# Side-chain changes in a minibinder against an ADF-H domain-containing protein

The target was an ADF-H domain-containing protein from Agaricomycotina, possibly a single domain of it: MSRTVDIPQDVLDALKQFRFKNSKGTTAISVKIIKNSLTMAVDEEFEGQSIEEIAEELPENAPRYVLLSHELKHKDGRISYPLLLINWAPTTSPIELMTLHASSLSYFQQVSETAKVLEARDGAEGLTTEAVDEKLLSH

The starting design was a minibinder of 75 residues: QSAIESLADSFAKFIYEEGKNWSLEEYEKQIKALKRLFFLLLKGKYSKEEIEKVWKKYEEKYKKKFLEDYKKRNQ

Folding the sequences together gives this model.
């Protein structure tokens, strides 16, 4: 079955490199759809920033796929760096971009090899450390 | 279901799901914008007549659902 939006090799490579780097602390990489070429592209990489700081830098009116490696402290004191896909999809985004984004989410999730998705439809206020911790600690 | 039909179904369904709280005017605005995207994606691959026929089928399918929901909200 043909795919509407292509994920080019440079994006695939960037996602793989992101998944295998040994960074401490919270890091993220965002990916956007370019409407005119119907391809995905790396938009931004985040390092040394809190979840809240990352959220403030995401576009208020355009969707993004955000792959997050989050420093998570478990109740037993263990620290891990699980991956979480943030579906950044503000309701103020143009419908054309939202449609392409939604239709490609499953494909991006497969490629990024993420099990959990956090929905962020209400802008930066919906993307917080508490929301991320809760998602990663739940079933 | 053919590839073009699957795309139209997905696009029109997305508008229906996103538009649960929209006015009729907002629904018409958004479906028109999405129709333009649908044609842009498929021009050069299918005739204009084929694209229009497929779009109309799925637009009508989900517009019926939207109007039913809209009527219930505005009782």
């Amino acid at each position: 079955m043909s795919r509407t939006v292509d994920i080019p090799q440079d994006v695939l490579d960037a996602l793989k490199q992101f998944r295998f780097k040994n960074s401490k602390g919270t890091t993220a990489i965002s990916v956007k759809i370019i409407k005119n070429s119907l391809t995905m592209a790396v938009d931004e990489e985040f390092e040394g920033q809190s979840i809240e700081e990352i959220a403030e830098e995401l576009p208020e009116n355009a969707p993004r796929y955000v792959l997050l490696s989050h420093e998570l402290k478990h109740k037993d004191g263990r620290i891990s760096y699980p991956l979480l896909l943030i579906n950044w999809a503000p309701t103020t985004s143009p419908i054309e971009l939202m449609t392409l984004h939604a239709s490609s989410l499953s494909y991006f999730q497969q490629v990024s090899e993420t099990a959990k998705v956090l929905e962020a439809r209400d802008g930066a206020e919906g993307l917080t450390t508490e929301a991320v911790d809760e998602k990663l600690l739940s079933h | 279901q053919s590839a073009i039909e699957s795309l139209a179904d997905s696009f029109a369904k997305f508008i229906y799901e996103e538009g649960k709280n929209w006015s009729l005017e907002e629904y018409e605005k958004q479906i028109k914008a999405l129709k333009r995207l649908f044609f842009l994606l498929l021009k050069g691959k299918y005739s204009k007549e084929e694209i229009e026929k497929v779009w109309k089928k799925y637009e009508e399918k989900y517009k019926k659902k939207f109007l039913e929901d809209y009527k219930k909200r505005n009782q």

The site centred on a helical stretch of the target that includes Ile95, Glu96, Met98, Thr99, Leu100 and Ala102, with Leu38 contributed by a strand and Arg121 by a loop. The binder met it with Phe11, Phe14, Ile15 and Glu18 from its first helix, and Gln30, Leu34, Leu37 and Leu41 from its second.

All structures and effects on binding were computed rather than measured. Each round made one change to the incumbent, the best design up to that point.

## Round 1: L41Q

With L41Q, in the binder's second helix, predicted binding was reduced. Leu41 had rested against the target's Leu38, whereas the glutamine variant could not be placed on the target with confidence. A polar amide is probably a poor partner for that leucine, since it gives up water without receiving hydrogen bonds in return. The starting design remained the incumbent.

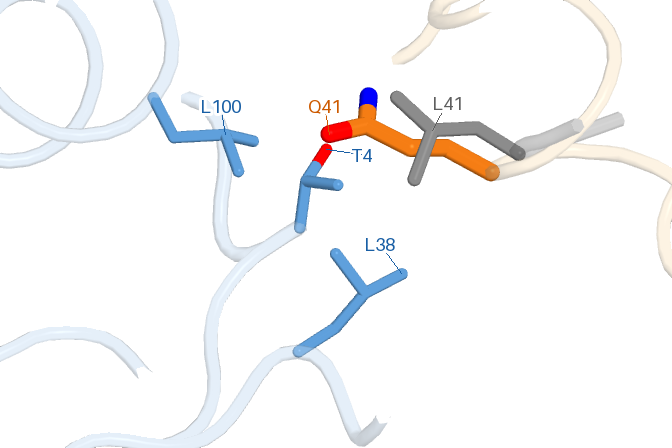
L41Q near target Thr4, Leu38 and Leu100, with the old side chain in gray, the new one in orange and target residues in blue. Throughout, dashed lines are the polar contacts of just the one model drawn; the description keeps to bonds found in a majority of the models.

## Round 2: A33Y

A33Y, also in the second helix, was predicted to impair binding. Ala33 had only grazed the target's Ile95 and Glu96, and with tyrosine there no reliable complex emerged. The space beside those residues may be too tight for an aromatic ring. The change was dropped.

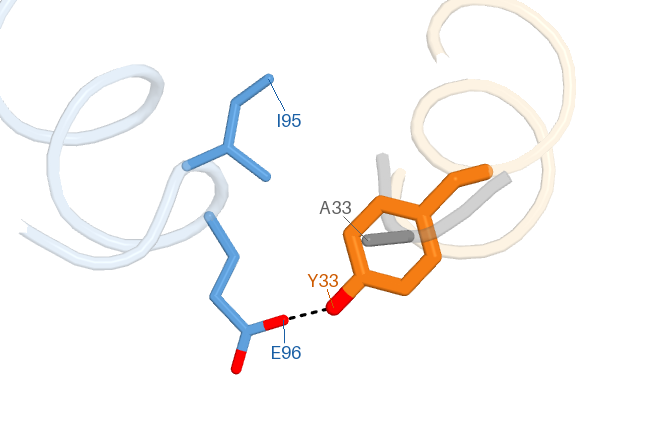
A33Y beside the target's Ile95 and Glu96.

## Round 3: L41I

L41I produced a large predicted gain. Isoleucine kept the leucine's contact with target Leu38 and also reached Thr4, in a loop near the target's N-terminus. Elsewhere, binder Glu18 came to lie against target Ile95.

Taken with the glutamine result, this suggested that the position needs a nonpolar side chain and is sensitive to its shape. Isoleucine branches closer to the backbone than leucine, which may fit the surface formed by Thr4 and Leu38 more closely. The Ile41 design became the incumbent.

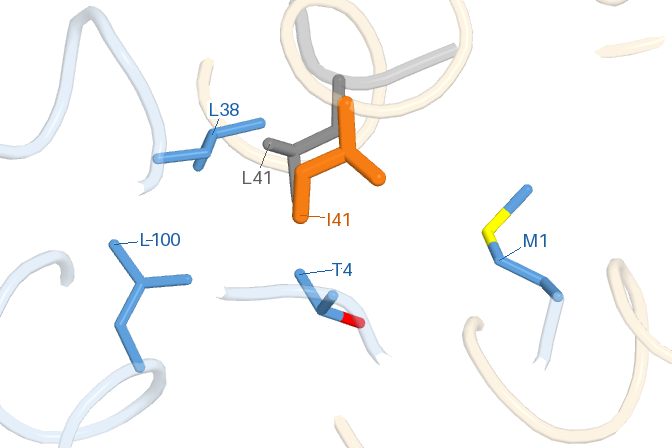
L41I with target Met1, Thr4, Leu38 and Leu100.

## Round 4: F14E

After F14E, in the first helix, predicted affinity fell sharply. The ring of Phe14 had covered Ile95, Met98, Thr99 and Ala102 along the target helix, while the glutamate variant had no dependable binding arrangement. The likely cost was twofold: a broad packing surface disappeared, and a charge was set against a mostly nonpolar patch. Phe14 stayed.

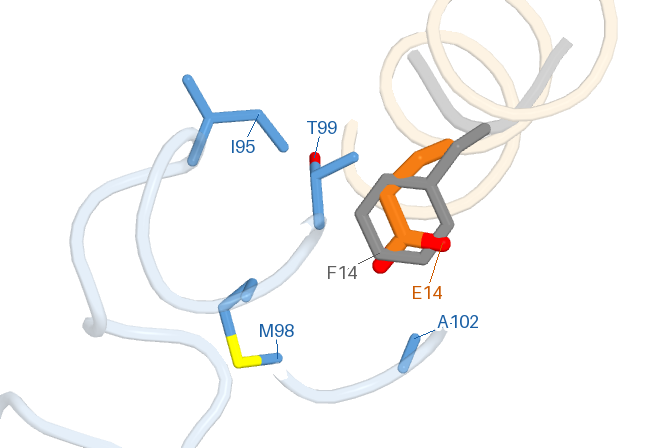
F14E and the target residues Ile95, Met98, Thr99 and Ala102.

## Round 5: S10E

S10E, one turn earlier in the first helix, was predicted to improve binding. Ser10 had made no lasting contact with the target, but Glu10 formed a hydrogen bond to the target's Ser103. The longer side chain apparently spanned a gap that serine could not, and a carboxylate is a good acceptor for a hydroxyl group. Glu10 was carried forward alongside Ile41.

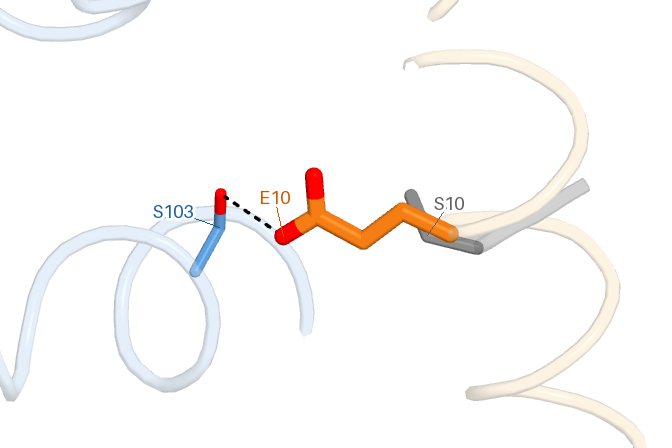
S10E next to target Ser103.

## Round 6: Q30V

Q30V, in the second helix, brought a large predicted loss. Valine touched the target's Ile95, as glutamine had, and binder Ala33 and Leu34 now settled on that residue too. The first helix, however, lost the contact of Ala3 with target Met1, the hydrogen bond from Glu10 to target Ser103, and the packing of Ile15 against target Ile95. This pattern suggested that the binder had tilted toward its second helix at the expense of its first. Gln30 was retained.

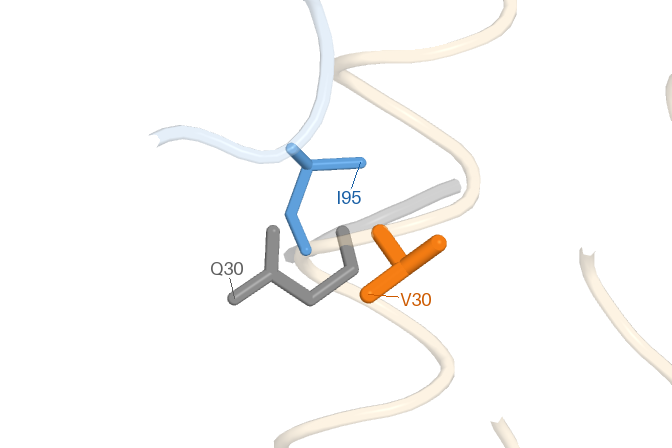
Q30V alongside the target's Ile95.

## Round 7: E10T

Predicted binding with E10T was reduced. The hydrogen bond to target Ser103 disappeared, and Thr10 found no stable partner in its place. Threonine can form hydrogen bonds, but like the original serine it is probably too short to make this one. The incumbent kept Glu10.

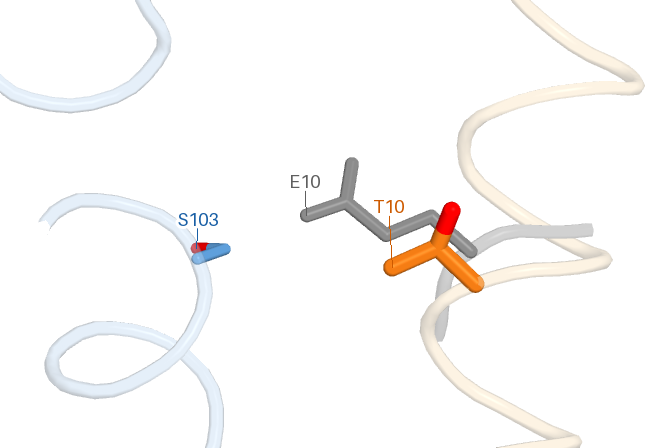
E10T shown with target Ser103.

## Round 8: F39K

F39K, in the second helix, was predicted to impair binding severely. Neither side chain made a persistent contact with the target, yet the interface rearranged. Binder Trp22 and Leu34 gained contacts with target Ile95, and binder Ala33 with target Glu96. Meanwhile Ala3, Glu10 and Ile15 of the binder lost their respective interactions with the target's Met1, Ser103 and Ile95.

Direct contacts at position 39 could not explain this. Phe39 may help to hold the binder's own helices in register, a role that a charged lysine would fill poorly. The change was discarded.

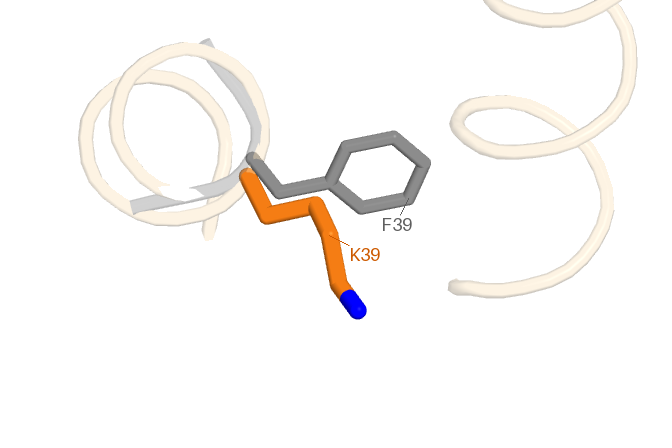
F39K on the binder, with no target residue near enough to be drawn.

## Round 9: L34V

With L34V, in the second helix, predicted affinity rose. Leu34 had leaned on the target's Thr99, whereas Val34 lay against the target's Ile95. The smaller side chain thus traded a partly polar neighbour for a purely hydrocarbon one, and it may also have let the helices sit together more comfortably. Val34 joined Glu10 and Ile41 in the incumbent.

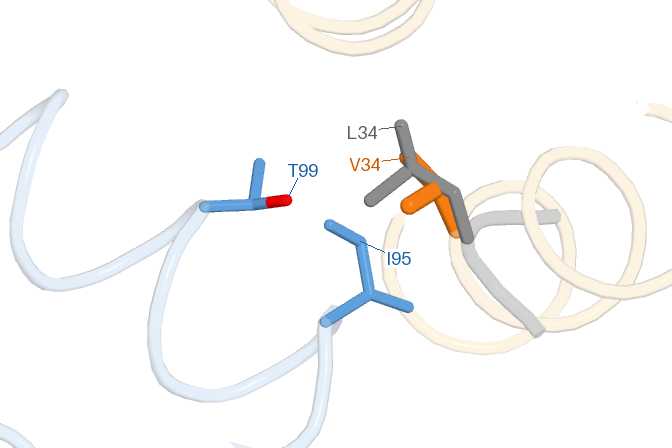
L34V with target Ile95 and Thr99.

## Round 10: R36K

R36K left predicted binding essentially unchanged. At this second-helix position, arginine and lysine each only brushed the target's Glu96. The swap preserved the positive charge, and there seemed to be little interaction to disturb. The incumbent kept Arg36.

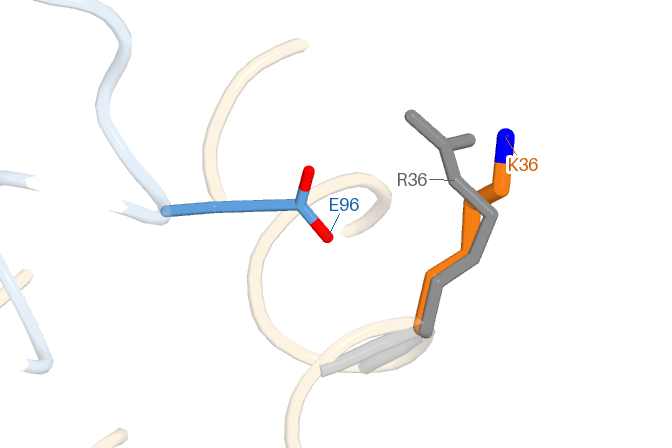
R36K near the target's Glu96.

## Round 11: Y46V

Y46V, in a binder loop, made no appreciable difference to predicted affinity. Neither tyrosine nor valine engaged the target consistently, so the aromatic ring appeared to contribute little to the interface. The change was not adopted.

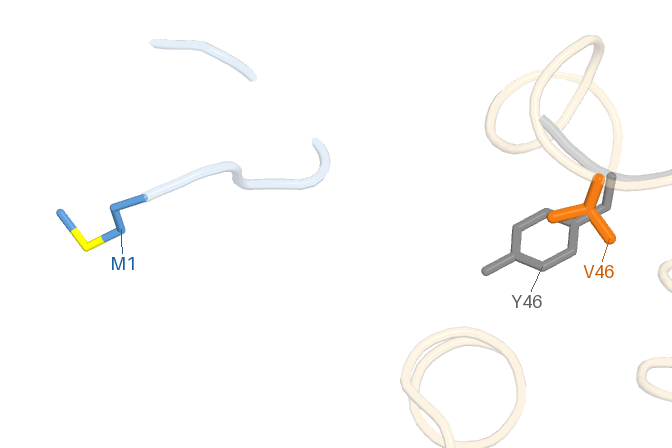
Y46V shown with target Met1.

## Round 12: E10I

E10I gave a predicted loss. Glu10 had both packed against the target's Ser103 and formed a hydrogen bond with it, while Ile10 scarcely reached it. A new contact between binder Val34 and target Thr99 did not make up the difference. Together with serine and threonine, isoleucine pointed to a need for both length and a polar tip at this position. Glu10 remained.

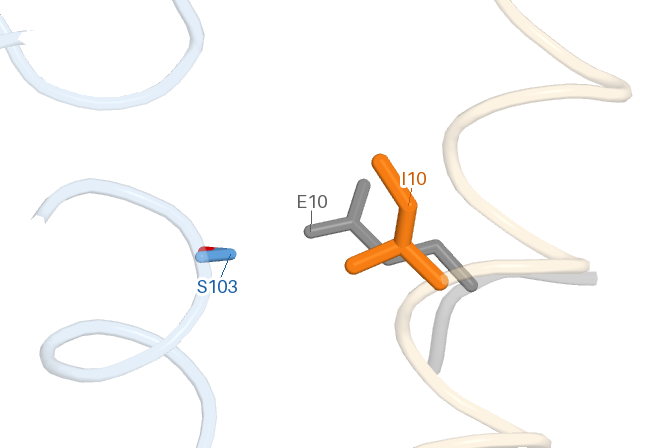
E10I beside Ser103 of the target.

## Round 13: A3P

With A3P, near the start of the first helix, predicted binding was about the same. Ala3 had touched the target's Met1, and proline did not maintain that contact. An interaction between two chain ends may be worth little, and proline is usually easier to accommodate in the first turn of a helix than in its middle. The incumbent stood.

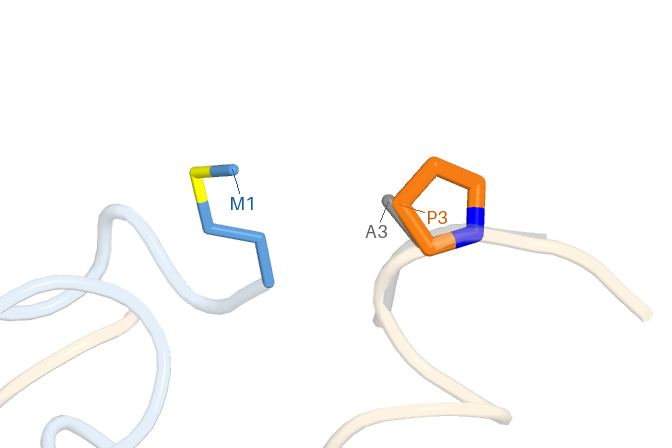
A3P and the target's Met1.

## Round 14: L37S

L37S, in the second helix, caused predicted affinity to fall steeply. In the incumbent, Leu37 nestled among the target's Lys35, Glu96, Thr99 and Leu100, but serine kept only a glancing contact with Glu96. The hydrogen bond from binder Glu10 to target Ser103 was lost as well.

Binder Arg36 gained a salt bridge with target Glu96, and binder Phe14 and Val34 picked up contacts with target Ile95 and Thr99, respectively. These did not compensate, probably because serine left a central hollow unfilled. Leu37 was kept.

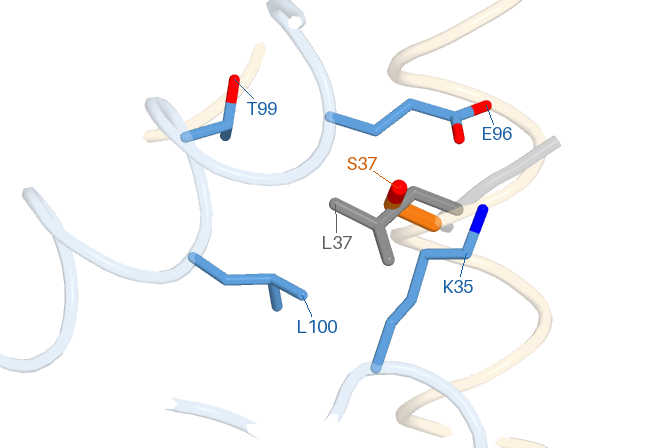
L37S among target Lys35, Glu96, Thr99 and Leu100.

## Round 15: L37R

L37R led to a large predicted loss. Where leucine had fitted against target Lys35, Glu96, Thr99 and Leu100, the arginine variant yielded no trustworthy placement. Although arginine could in principle pair with Glu96, it would also bring a bulky charged group close to Leu100 and the positive Lys35. Since both a small polar residue and a long charged one fared badly, the site seemed to call for nonpolar bulk. The incumbent was unaltered.

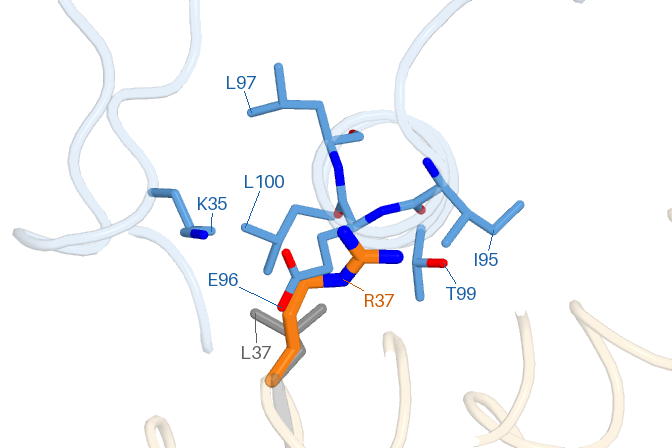
L37R laid onto the earlier design's pose, with target Lys35, Ile95, Glu96, Leu97, Thr99 and Leu100.

## Round 16: F14L

F14L was predicted to impair binding. In this incumbent, Phe14 lay across the target's Met98, Thr99 and Ala102. Leucine held the last two but no longer reached Met98, while binder Glu18 gained a contact with target Ile95. The loss was milder than with glutamate, consistent with nonpolar character preserving part of the interaction and the broad ring supplying the rest. The binder retained Phe14.

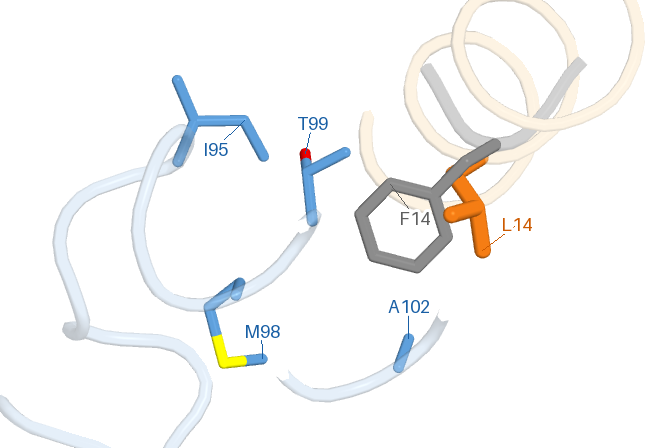
F14L with Ile95, Met98, Thr99 and Ala102 of the target.

## Round 17: A33S

After A33S, predicted affinity held roughly level. Serine, like alanine, just skimmed the target's Ile95 and Glu96. Set beside the tyrosine result, this suggested that small size matters more here than the absence of a polar group. Ala33 stayed in the incumbent.

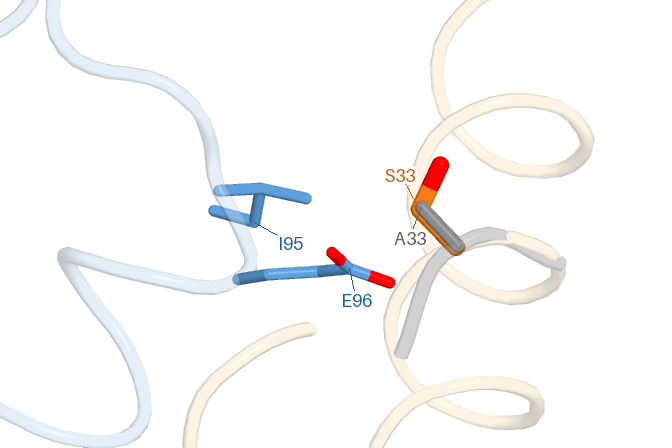
A33S next to target Ile95 and Glu96.

## Round 18: E18D

With E18D, in the first helix, predicted binding was reduced. Both glutamate and aspartate formed a salt bridge with the target's Arg121, so the contacts alone did not account for the result. Aspartate is one methylene shorter and may have made the same pairing with less favorable geometry. The change was set aside.

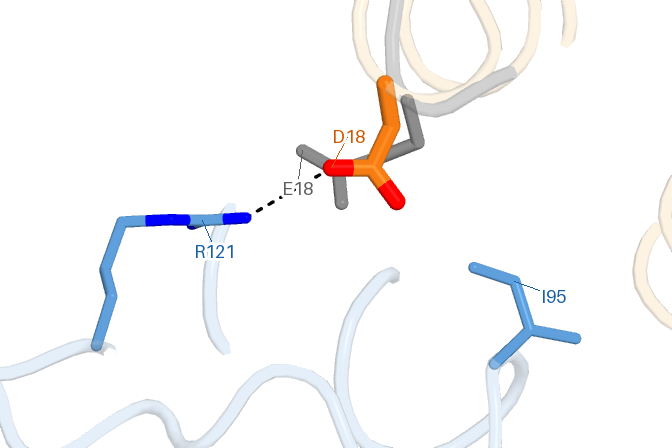
E18D with the target's Ile95 and Arg121.

## Round 19: R36N

R36N left predicted binding effectively unchanged. Asparagine made the same marginal contact with target Glu96 that arginine had. Unlike the earlier lysine, it removed the positive charge, which implied that attraction to Glu96 from this position added little. The incumbent was retained.

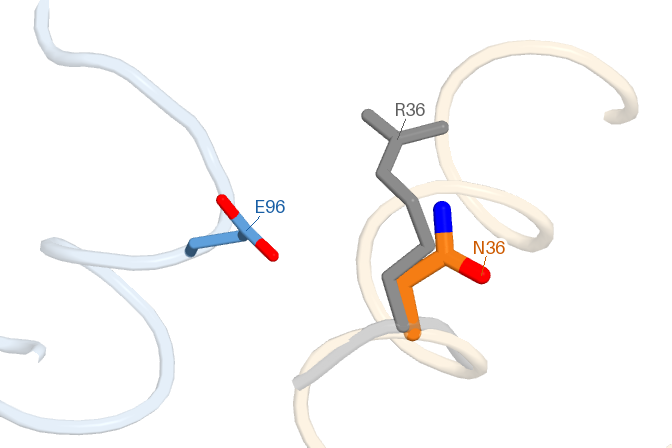
R36N alongside target Glu96.

## The final design

The best design overall carried S10E, L34V and L41I. Its predicted binding was greatly improved over the start, and its interface was modelled with confidence.

Final sequence: QSAIESLADEFAKFIYEEGKNWSLEEYEKQIKAVKRLFFLILKGKYSKEEIEKVWKKYEEKYKKKFLEDYKKRNQ

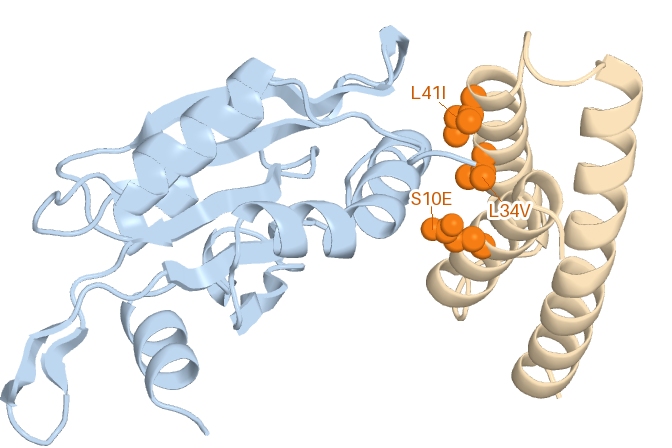
The whole final complex, with the target in pale blue, the binder in pale orange and the side chains changed by S10E, L34V and L41I as orange spheres.

## What this target wants from a binder

The predictions favored a nonpolar core laid over the target helix from Ile95 to Ala102. On the binder, this meant an aromatic ring at position 14, covering target Met98, Thr99 and Ala102, and a leucine at 37, among target Lys35, Glu96, Thr99 and Leu100. Side chains branched near the backbone did better than leucine at two further binder positions, with Val34 on target Ile95 and Ile41 on target Thr4 and Leu38. Binder Phe11 and Ile15 also packed on the target helix but were never varied.

Around that core, the predictions preferred polar side chains with enough reach: binder Glu10 for target Ser103, binder Glu18 for target Arg121, and glutamine rather than valine at binder position 30, beside target Ile95. Binder position 33 accepted small residues, and positions 3, 36 and 46 were indifferent to the replacements tried.

The predictions argued against the polar or charged replacements tried at binder positions 14, 37 and 41, a bulky ring at 33, and shorter side chains at 10 and 18. They also favored keeping binder Phe39, which mattered to predicted binding despite having no lasting contact with the target. New contacts alone were an unreliable guide, since several variants gained them in one place, lost others, and were predicted to bind much less well.